The target is a DNA-binding protein from Bifidobacterium adolescentis.

Target sequence: MNLKARLRTAIAKRNALTVDQMAQLLSCPKQVVLNLVELGRLTPLSTNPLVFSQEEAQRGKKEYDRRQEALTEIIRLGEGLE

Starting nanobody, numbered sequentially along its chain: QVQLQESGGGLVQPGGSLRLSCAASGSDFRIGISGWYRQDPGKGRELVALITKGGRTKYAGSVKGRFTISRDNAKNTVYLEMSSLKPEDTAVYYCNAVVSIRGLGLGLFWGQGTQVTVSS

Structure prediction before any mutation:
């Protein structure tokens, strides 16, 4: 790996989110972030360390929030039947 | 990780019957509220039938009296019995479930869909 590639990697990682920062962004436990990676719903920039680009973090948050809203609505429908 | 898989779709004549299955697989999970939805191309998914953990059900008006949702908790499977099928019932059918995963909490999962075509 040449010096230019190492500098680009360092710059990208400086702007990237850690698992903790991603969990804070989603307002969820860290384990949920790890599960989203396993499910293919979040795509990390690298895996050692596990980090996410700013672009992927925002895309993932938008999708996660949509899924959480749908979950809440379905639960409310079920509670209305009980 | 939990996965839902629909099966039982196909081509059937008007007035015919089909049974759709939605099997959940994975480890250390329990299925809560679950439902069947259907979607025409270019449209949103509409609720067809819903079943709670306790077995209470809700149906769309267009299918009431013709479709029956049920669940078999031992097999982690939810069913949709469809009878008196009409061409209007043609759609891709999706199941979903709110799933409790030990140590992780609640999540919403969807299957990939199964095509139902009602045509002579």
């Amino acid at each position: 790996m040449n010096l230019k590639a190492r500098l680009r990697t360092a710059i990208a990682k400086r702007n990237a989110l850690t698992v903790d920062q991603m969990a804070q962004l989603l307002s969820c436990p860290k384990q949920v972030v790890l599960n989203l990676v396993e499910l293919g719903r979040l795509t990390p920039l690298s895996t050692n360390p596990l980090v996410f680009s700013q672009e992927e973090a925002q895309r993932g948050k938008k999708e996660y929030d949509r899924r959480q809203e749908a979950l809440t609505e379905i639960i409310r429908l079920g509670e209305g039947l009980e | 990780q939990v996965q839902l898989q629909e099966s039982g779709g196909g081509l059937v004549q008007p007035g015919g019957s089909l049974r759709l299955s939605c099997a959940a697989s994975g480890s250390d999970f329990r299925i809560g509220i679950s439902g069947w939805y259907r979607q025409d191309p270019g449209k949103g998914r509409e609720l067809v039938a819903l079943i709670t953990k306790g077995g209470r059900t809700k149906y769309a008006g267009s299918v009431k009296g013709r479709f029956t949702i049920s669940r078999d908790n031992a097999k982690n499977t939810v069913y949709l019995e469809m009878s008196s099928l009409k061409p209007e019932d043609t759609a891709v059918y999706y199941c979903n479930a709110v799933v409790s995963i030990r140590g992780l909490g609640l999540g919403l999962f969807w299957g990939q869909g199964t095509q139902v075509t009602v045509s002579s």

All structures and binding outcomes here are computer predictions, not measurements.

## Trial 1

Does T52K+T57V+L108I make the starting nanobody, our current lead, a tighter or a looser binder?

Prediction: Much looser.

In the lead, CDR2's T52 sits against target G78, L81 and E82, hydrogen-bonding to E82, while T57 grazes target L81. CDR3's L108 rests on target A70, L71 and I74. The variant has no reliable pose. Lysine may be too long for position 52, but any of these changes could be responsible.

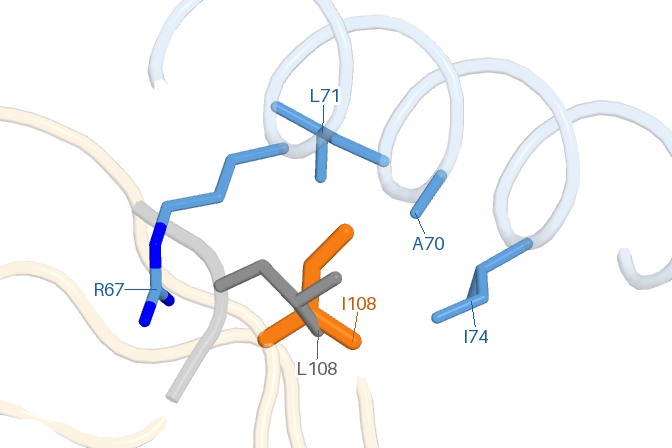
L108I near target R67, A70, L71 and I74, with the old side chain gray, the new one orange and target residues blue. Each close-up shows one of several predicted models, with close polar atoms joined by dashes; a bond that most other predictions lack is treated as absent in the text.

## Trial 2

If the current lead acquires R56K+L104F, which way does binding move?

Prediction: Probably nowhere.

CDR2's R56 lies against target L81 and hydrogen-bonds to its backbone; lysine only brushes L81 and E82. In CDR3, position 104 trades target Q31 and N35 for N35, L36 and L39, a more hydrophobic patch suited to phenylalanine. L108's backbone also gains a hydrogen bond to target R67. Gains and losses may cancel, and the lead stays.

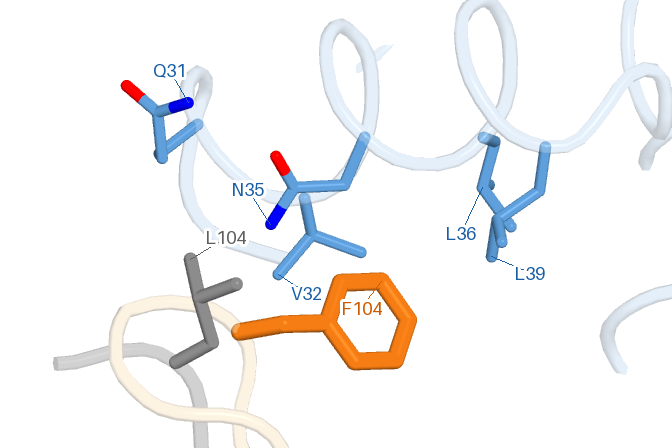
L104F beside target Q31, V32, N35, L36 and L39.

## Trial 3

Does L104V+L108R make this a better binder?

Prediction: No, a worse one.

No dependable pose emerges. Valine shortens the side chain that reached target Q31 and N35, and arginine brings charge to the nonpolar patch of target A70, L71 and I74. Either could be costly.

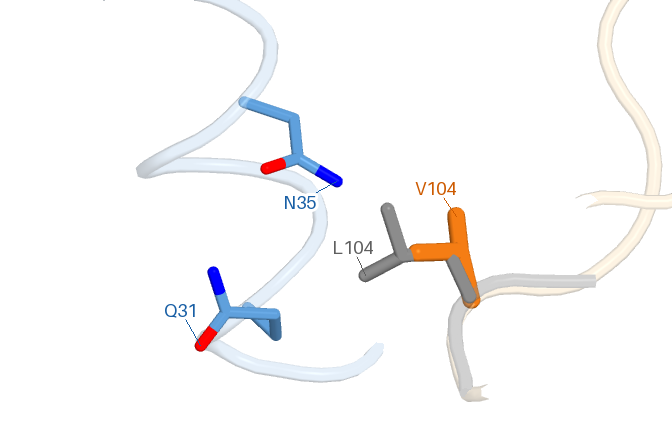
L104V near target Q31 and N35, with the variant overlaid on the earlier pose.

## Trial 4

Does G54S+T57W+L106W compromise binding?

Prediction: Yes, it does.

The original residues are peripheral: CDR2's G54 and T57 skim target E82 and L81 respectively, and CDR3's L106 skims target L71 and I75. The variant's placement is uncertain, and such light contacts do not explain the loss.

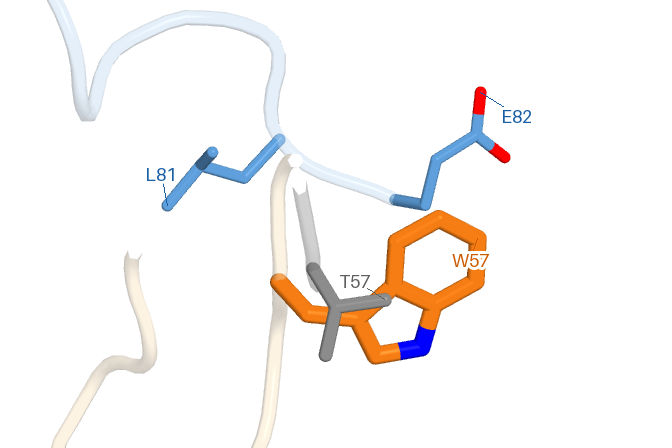
T57W beside target L81 and E82.

## Trial 5

Where does L104F+L106F+L108D belong: stronger binder, weaker binder or no change?

Prediction: A far weaker binder.

The variant finds no convincing pose. L104F was tolerated in trial 2, so suspicion falls on its companions. Aspartate at 108 seems likeliest, since burying its charge against target A70, L71 and I74 would mean shedding water without compensation.

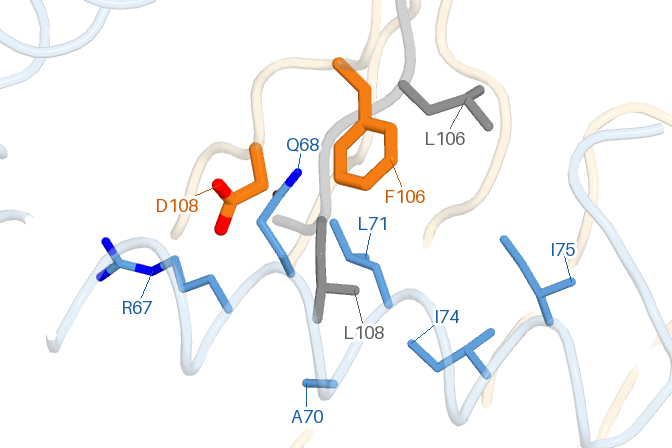
L108D and L106F near target R67, Q68, A70, L71, I74 and I75.

## Trial 6

Is G32K+G54R a tighter or a looser binder than the current lead?

Prediction: Tighter.

Where glycine only grazed target E82, R54 lies against it and forms a salt bridge, pairing opposite charges. CDR1's position 32 has no lasting target contact before or after, though neighboring I33 gains target I75. The salt bridge is a plausible contributor, but it is not tested alone. Both changes enter the lead.

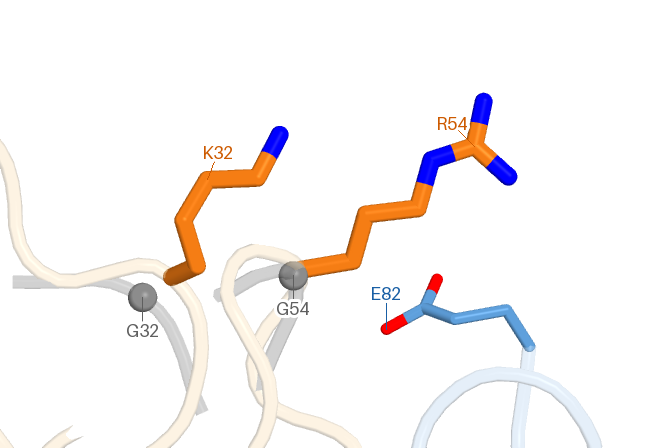
G54R and G32K, shown with target E82.

## Trial 7

Suppose the current lead takes on V98L+L104E. Which way does binding go?

Prediction: Sharply downward, most likely.

CDR3's V98 nestles against target L71, I74 and I75, and the variant cannot be placed reliably. Leucine is also hydrophobic but may overfill that space, while glutamate at 104 could be repelled by target E38.

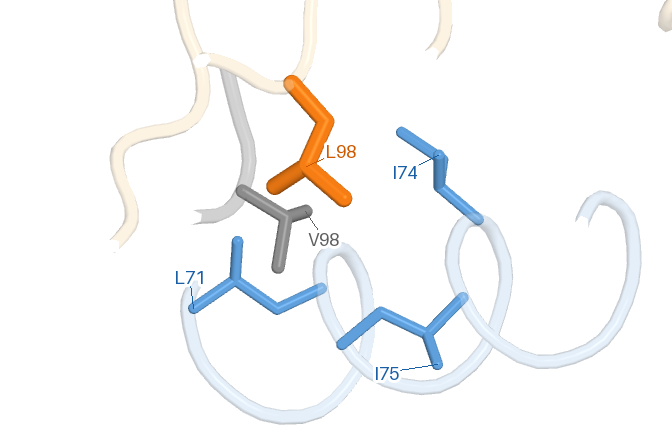
V98L beside target L71, I74 and I75.

## Trial 8

Does K32Y+R54G improve the binder?

Prediction: No, it is about the same.

Glycine gives up the salt bridge to target E82, Y32 lightly touches target I75 and E79, and both I33 and V98 lose target I75. The contacts do not explain the tie, which suggests the salt bridge is dispensable, at least alongside Y32. The lead keeps K32 and R54.

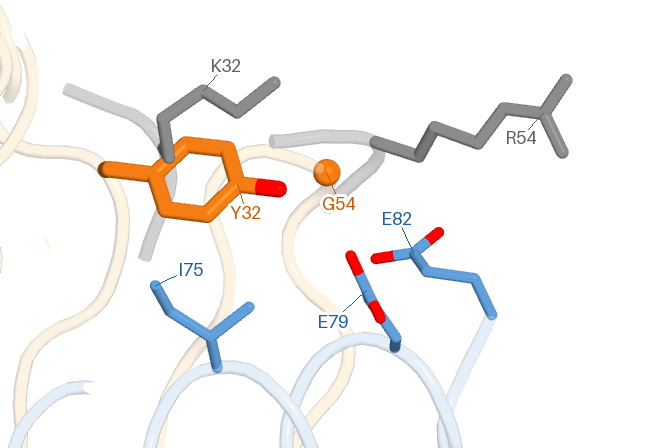
R54G and K32Y near target I75, E79 and E82.

## Trial 9

Does L108G+F109I harm binding relative to the current lead?

Prediction: Yes, severely.

Here the lead's L108 covers target R67, A70, L71 and I74, its backbone hydrogen-bonding to target R41, while F109 leans on target L39. No trustworthy pose remains. Glycine removes the side chain and adds flexibility, so CDR3 may lose an anchor; losing the ring at 109 could also matter.

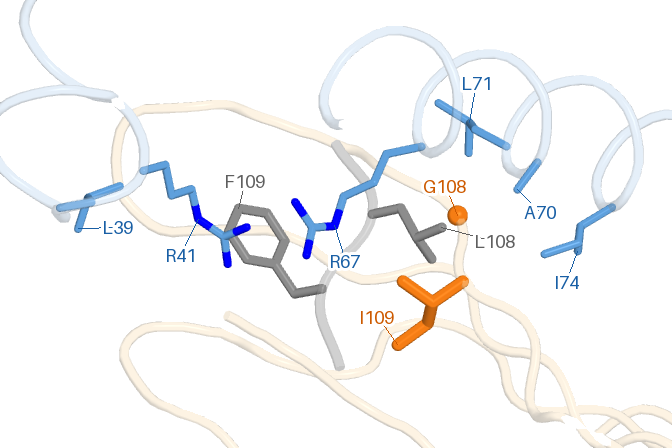
L108G and F109I near target L39, R41, R67, A70, L71 and I74.

## Trial 10

Is T52L+V98I a stronger binder, a weaker binder or no different?

Prediction: Much weaker.

The pose becomes unreliable. Leucine lacks the hydroxyl with which T52 can hydrogen-bond to target E82, and isoleucine adds bulk against target L71, I74 and I75. Either site may need a close fit more than extra hydrophobic surface.

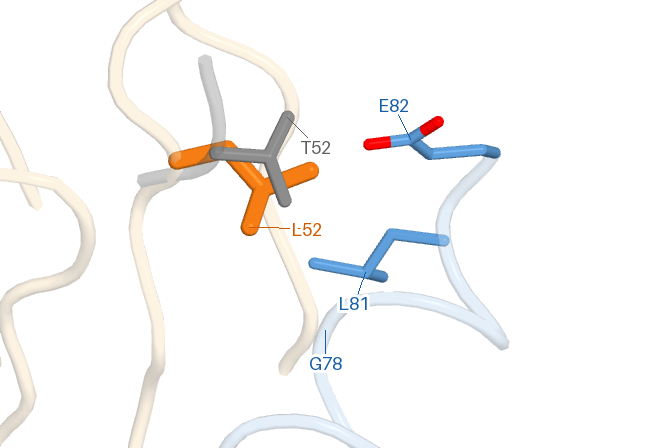
T52L beside target G78, L81 and E82.

## Trial 11

With G107Q+L108I, is binding tighter or looser?

Prediction: Tighter.

CDR3's G107 merely brushed target L71; glutamine rests on target L39 and hydrogen-bonds to R41. I108 keeps the backbone bond to target R41 and contact with R67, A70 and L71, but loses I74.

Elsewhere, framework Q1 swaps packing on target L39 for a hydrogen bond to its backbone, L104 gains target L39, and I33 and V98 lose target I75. Glutamine's new contacts probably help, though neither change is isolated. Both join the lead.

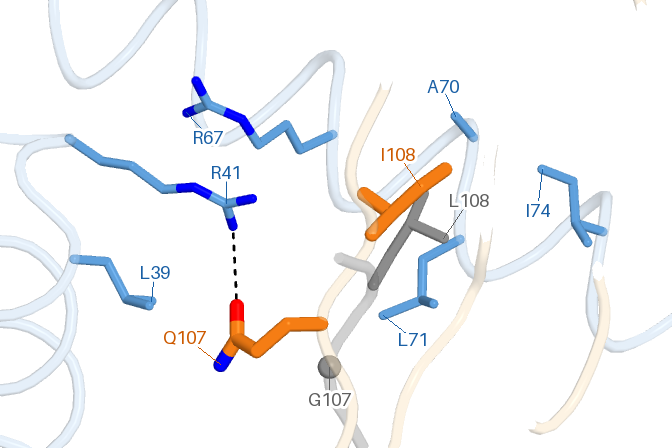
L108I and G107Q near target L39, R41, R67, A70, L71 and I74.

## Trial 12

If the current lead gains T57Q+G103Y, where does binding head?

Prediction: Downward, most likely.

Position 57 still only skims target L81, and CDR3's position 103 only skims target N35. The binder's Y37 even gains contact with target I74. The contacts leave this decline unexplained.

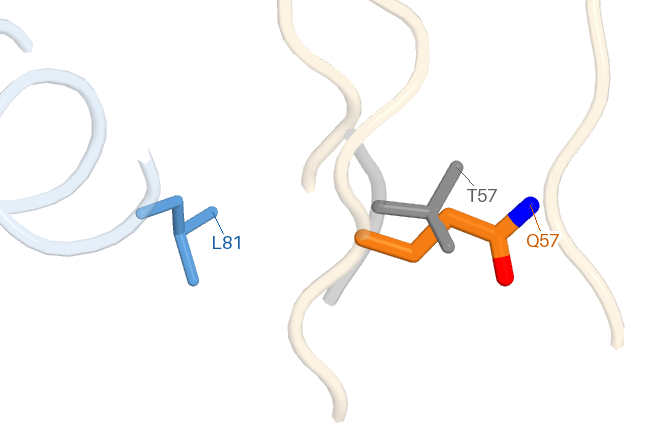
T57Q beside target L81.

## Trial 13

Does R56M+T57I give a better binder?

Prediction: No, a far worse one.

There is no credible pose. Methionine cannot replace R56's hydrogen bond to the target L81 backbone, but lysine also lost that bond in trial 2 without a net penalty. Losing the positive charge near target E82, or replacing T57, may matter more.

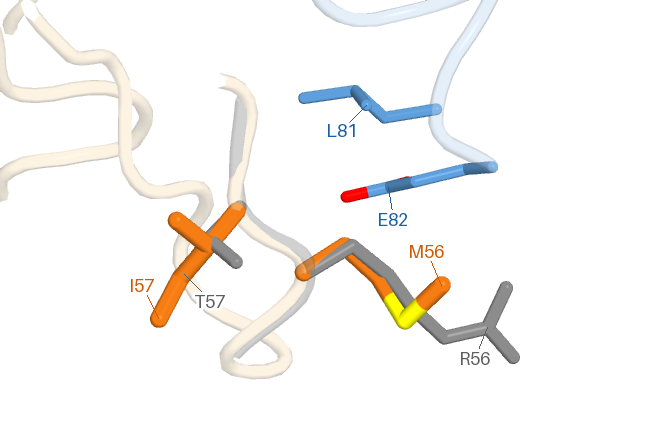
R56M and T57I near target L81 and E82.

## Trial 14

Does I33L+T52V compromise binding?

Prediction: Yes, greatly.

These conservative-looking changes leave no settled pose. Valine matches threonine's shape but cannot hydrogen-bond to target E82, so the hydroxyl may be important. However, leucine also reshapes the CDR1 side chain that meets target I74.

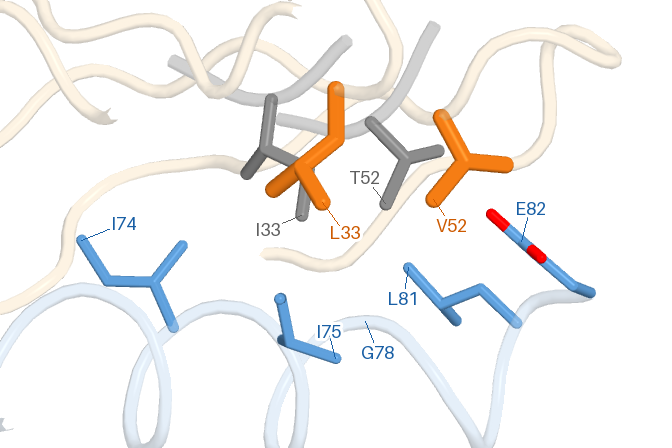
T52V and I33L near target I74, I75, G78, L81 and E82.

## Trial 15

Which bin takes R54H+L104D: stronger, weaker or unchanged?

Prediction: Far weaker.

Histidine, usually uncharged, still touches target E82 but forms no salt bridge. L104 lay across target N35, E38 and L39; aspartate leaves them and just grazes target P29. L106 gains target L71 and F109 gains target L39, evidently too little to compensate. Given trial 8, the likelier problem is an acid facing acidic target E38 and nonpolar L39.

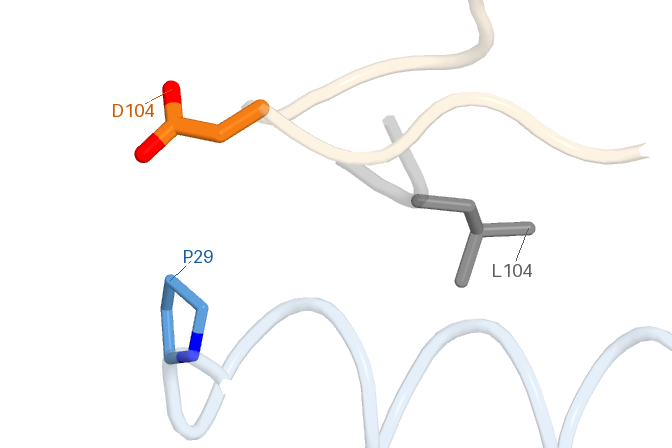
L104D and target P29, with the old binder overlaid on the new pose.

## Trial 16

Is the T52P+I108N variant tighter or looser than the current lead?

Prediction: Much looser.

Its position on the target is unresolved. Proline removes the hydrogen bond to target E82 and may distort CDR2. Asparagine puts a polar amide where isoleucine met target R67, A70 and L71, a largely nonpolar surface.

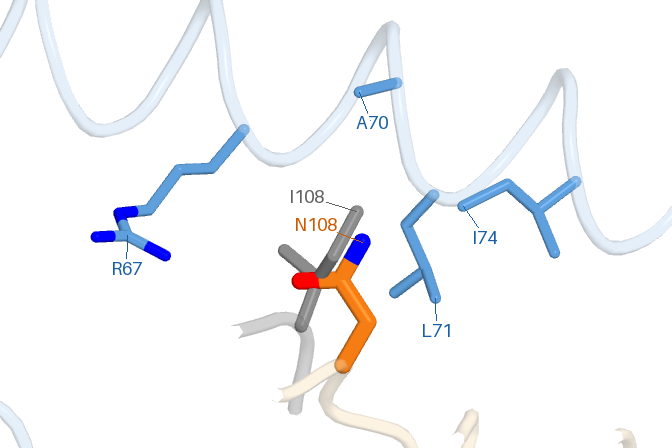
I108N beside target R67, A70, L71 and I74.

## Trial 17

Were the current lead to acquire T57S+L104N+Q107P, how would binding shift?

Prediction: Steeply downward, most likely.

No reliable complex appears. Proline cannot make Q107's side-chain hydrogen bond to target R41, and asparagine at 104 offers target L39 little hydrophobic surface. Serine trims T57, which only brushed target L81. Their individual effects cannot be separated.

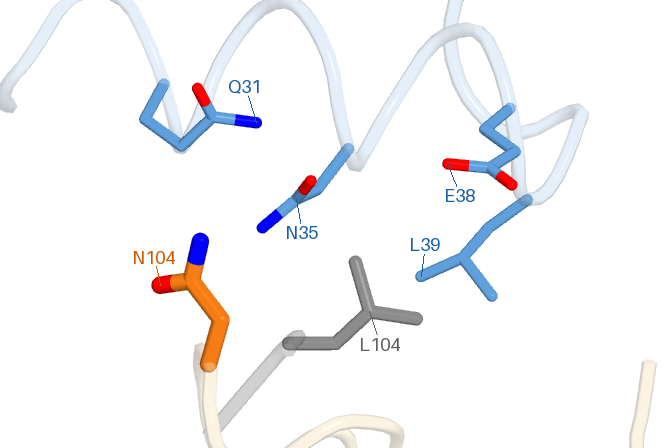
L104N near target Q31, N35, E38 and L39.

## Trial 18

Does K58A+L104F+I108L make a better binder?

Prediction: Yes, it does.

L108 regains target I74 while keeping its other contacts. F104 covers target N35, E38 and L39 as leucine did, perhaps more fully. In CDR2, A58 keeps target L81 but gives up L77, and Q1 returns from hydrogen-bonding to packing on target L39. No single change can claim the gain, and all three are carried forward.

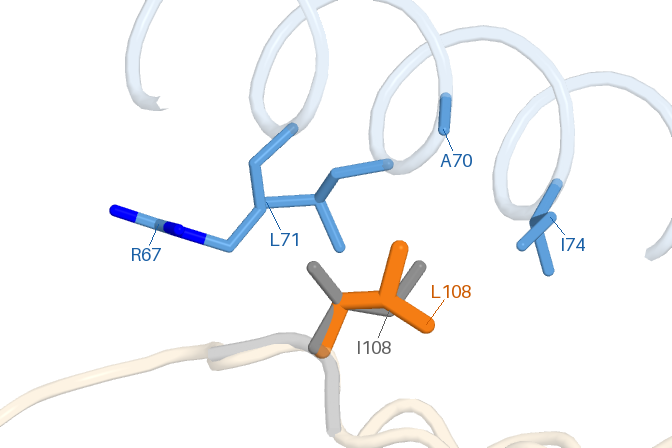
I108L beside target R67, A70, L71 and I74.

## What the target wants

The trial 18 design is the best overall. It carries G32K+G54R+K58A+L104F+G107Q, has a confidently modelled interface, and is predicted to bind far better than the starting nanobody.

Final sequence: QVQLQESGGGLVQPGGSLRLSCAASGSDFRIKISGWYRQDPGKGRELVALITKRGRTAYAGSVKGRFTISRDNAKNTVYLEMSSLKPEDTAVYYCNAVVSIRGFGLQLFWGQGTQVTVSS

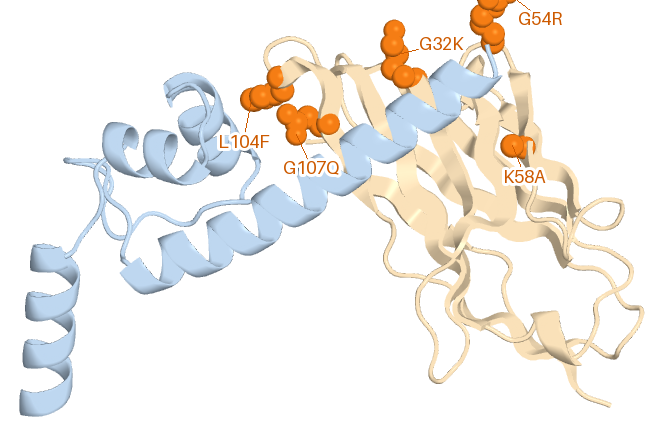
The whole final complex, with the target pale blue, the binder pale orange and side chains that differ from the start as orange spheres.

The predictions favor hydrophobic side chains of the right size against the target's helices. Binder I33 and V98 meet target I74, V98 also meets L71, and L50 meets target L77. Position 108 suits leucine or isoleucine against target R67, A70 and L71, with leucine also reaching I74. Position 104 suits phenylalanine or leucine over target N35, E38 and L39.

Polar contacts flank this core. Q107 and the backbone of 108 hydrogen-bond to target R41. At the other end, the predictions favor threonine at 52 for target E82 and a basic residue at 56 beside target L81, which alanine at 58 also touches. R54 adds a salt bridge to target E82, though it appears optional.

The predictions disfavor charged or polar side chains at 104 and 108, shrinking either to valine or glycine respectively, enlarging V98, and replacing T52. Every variant that replaces T57 also fares worse, despite its slight contact. Because changes always come in groups, these are patterns across trials, not proven effects of single residues.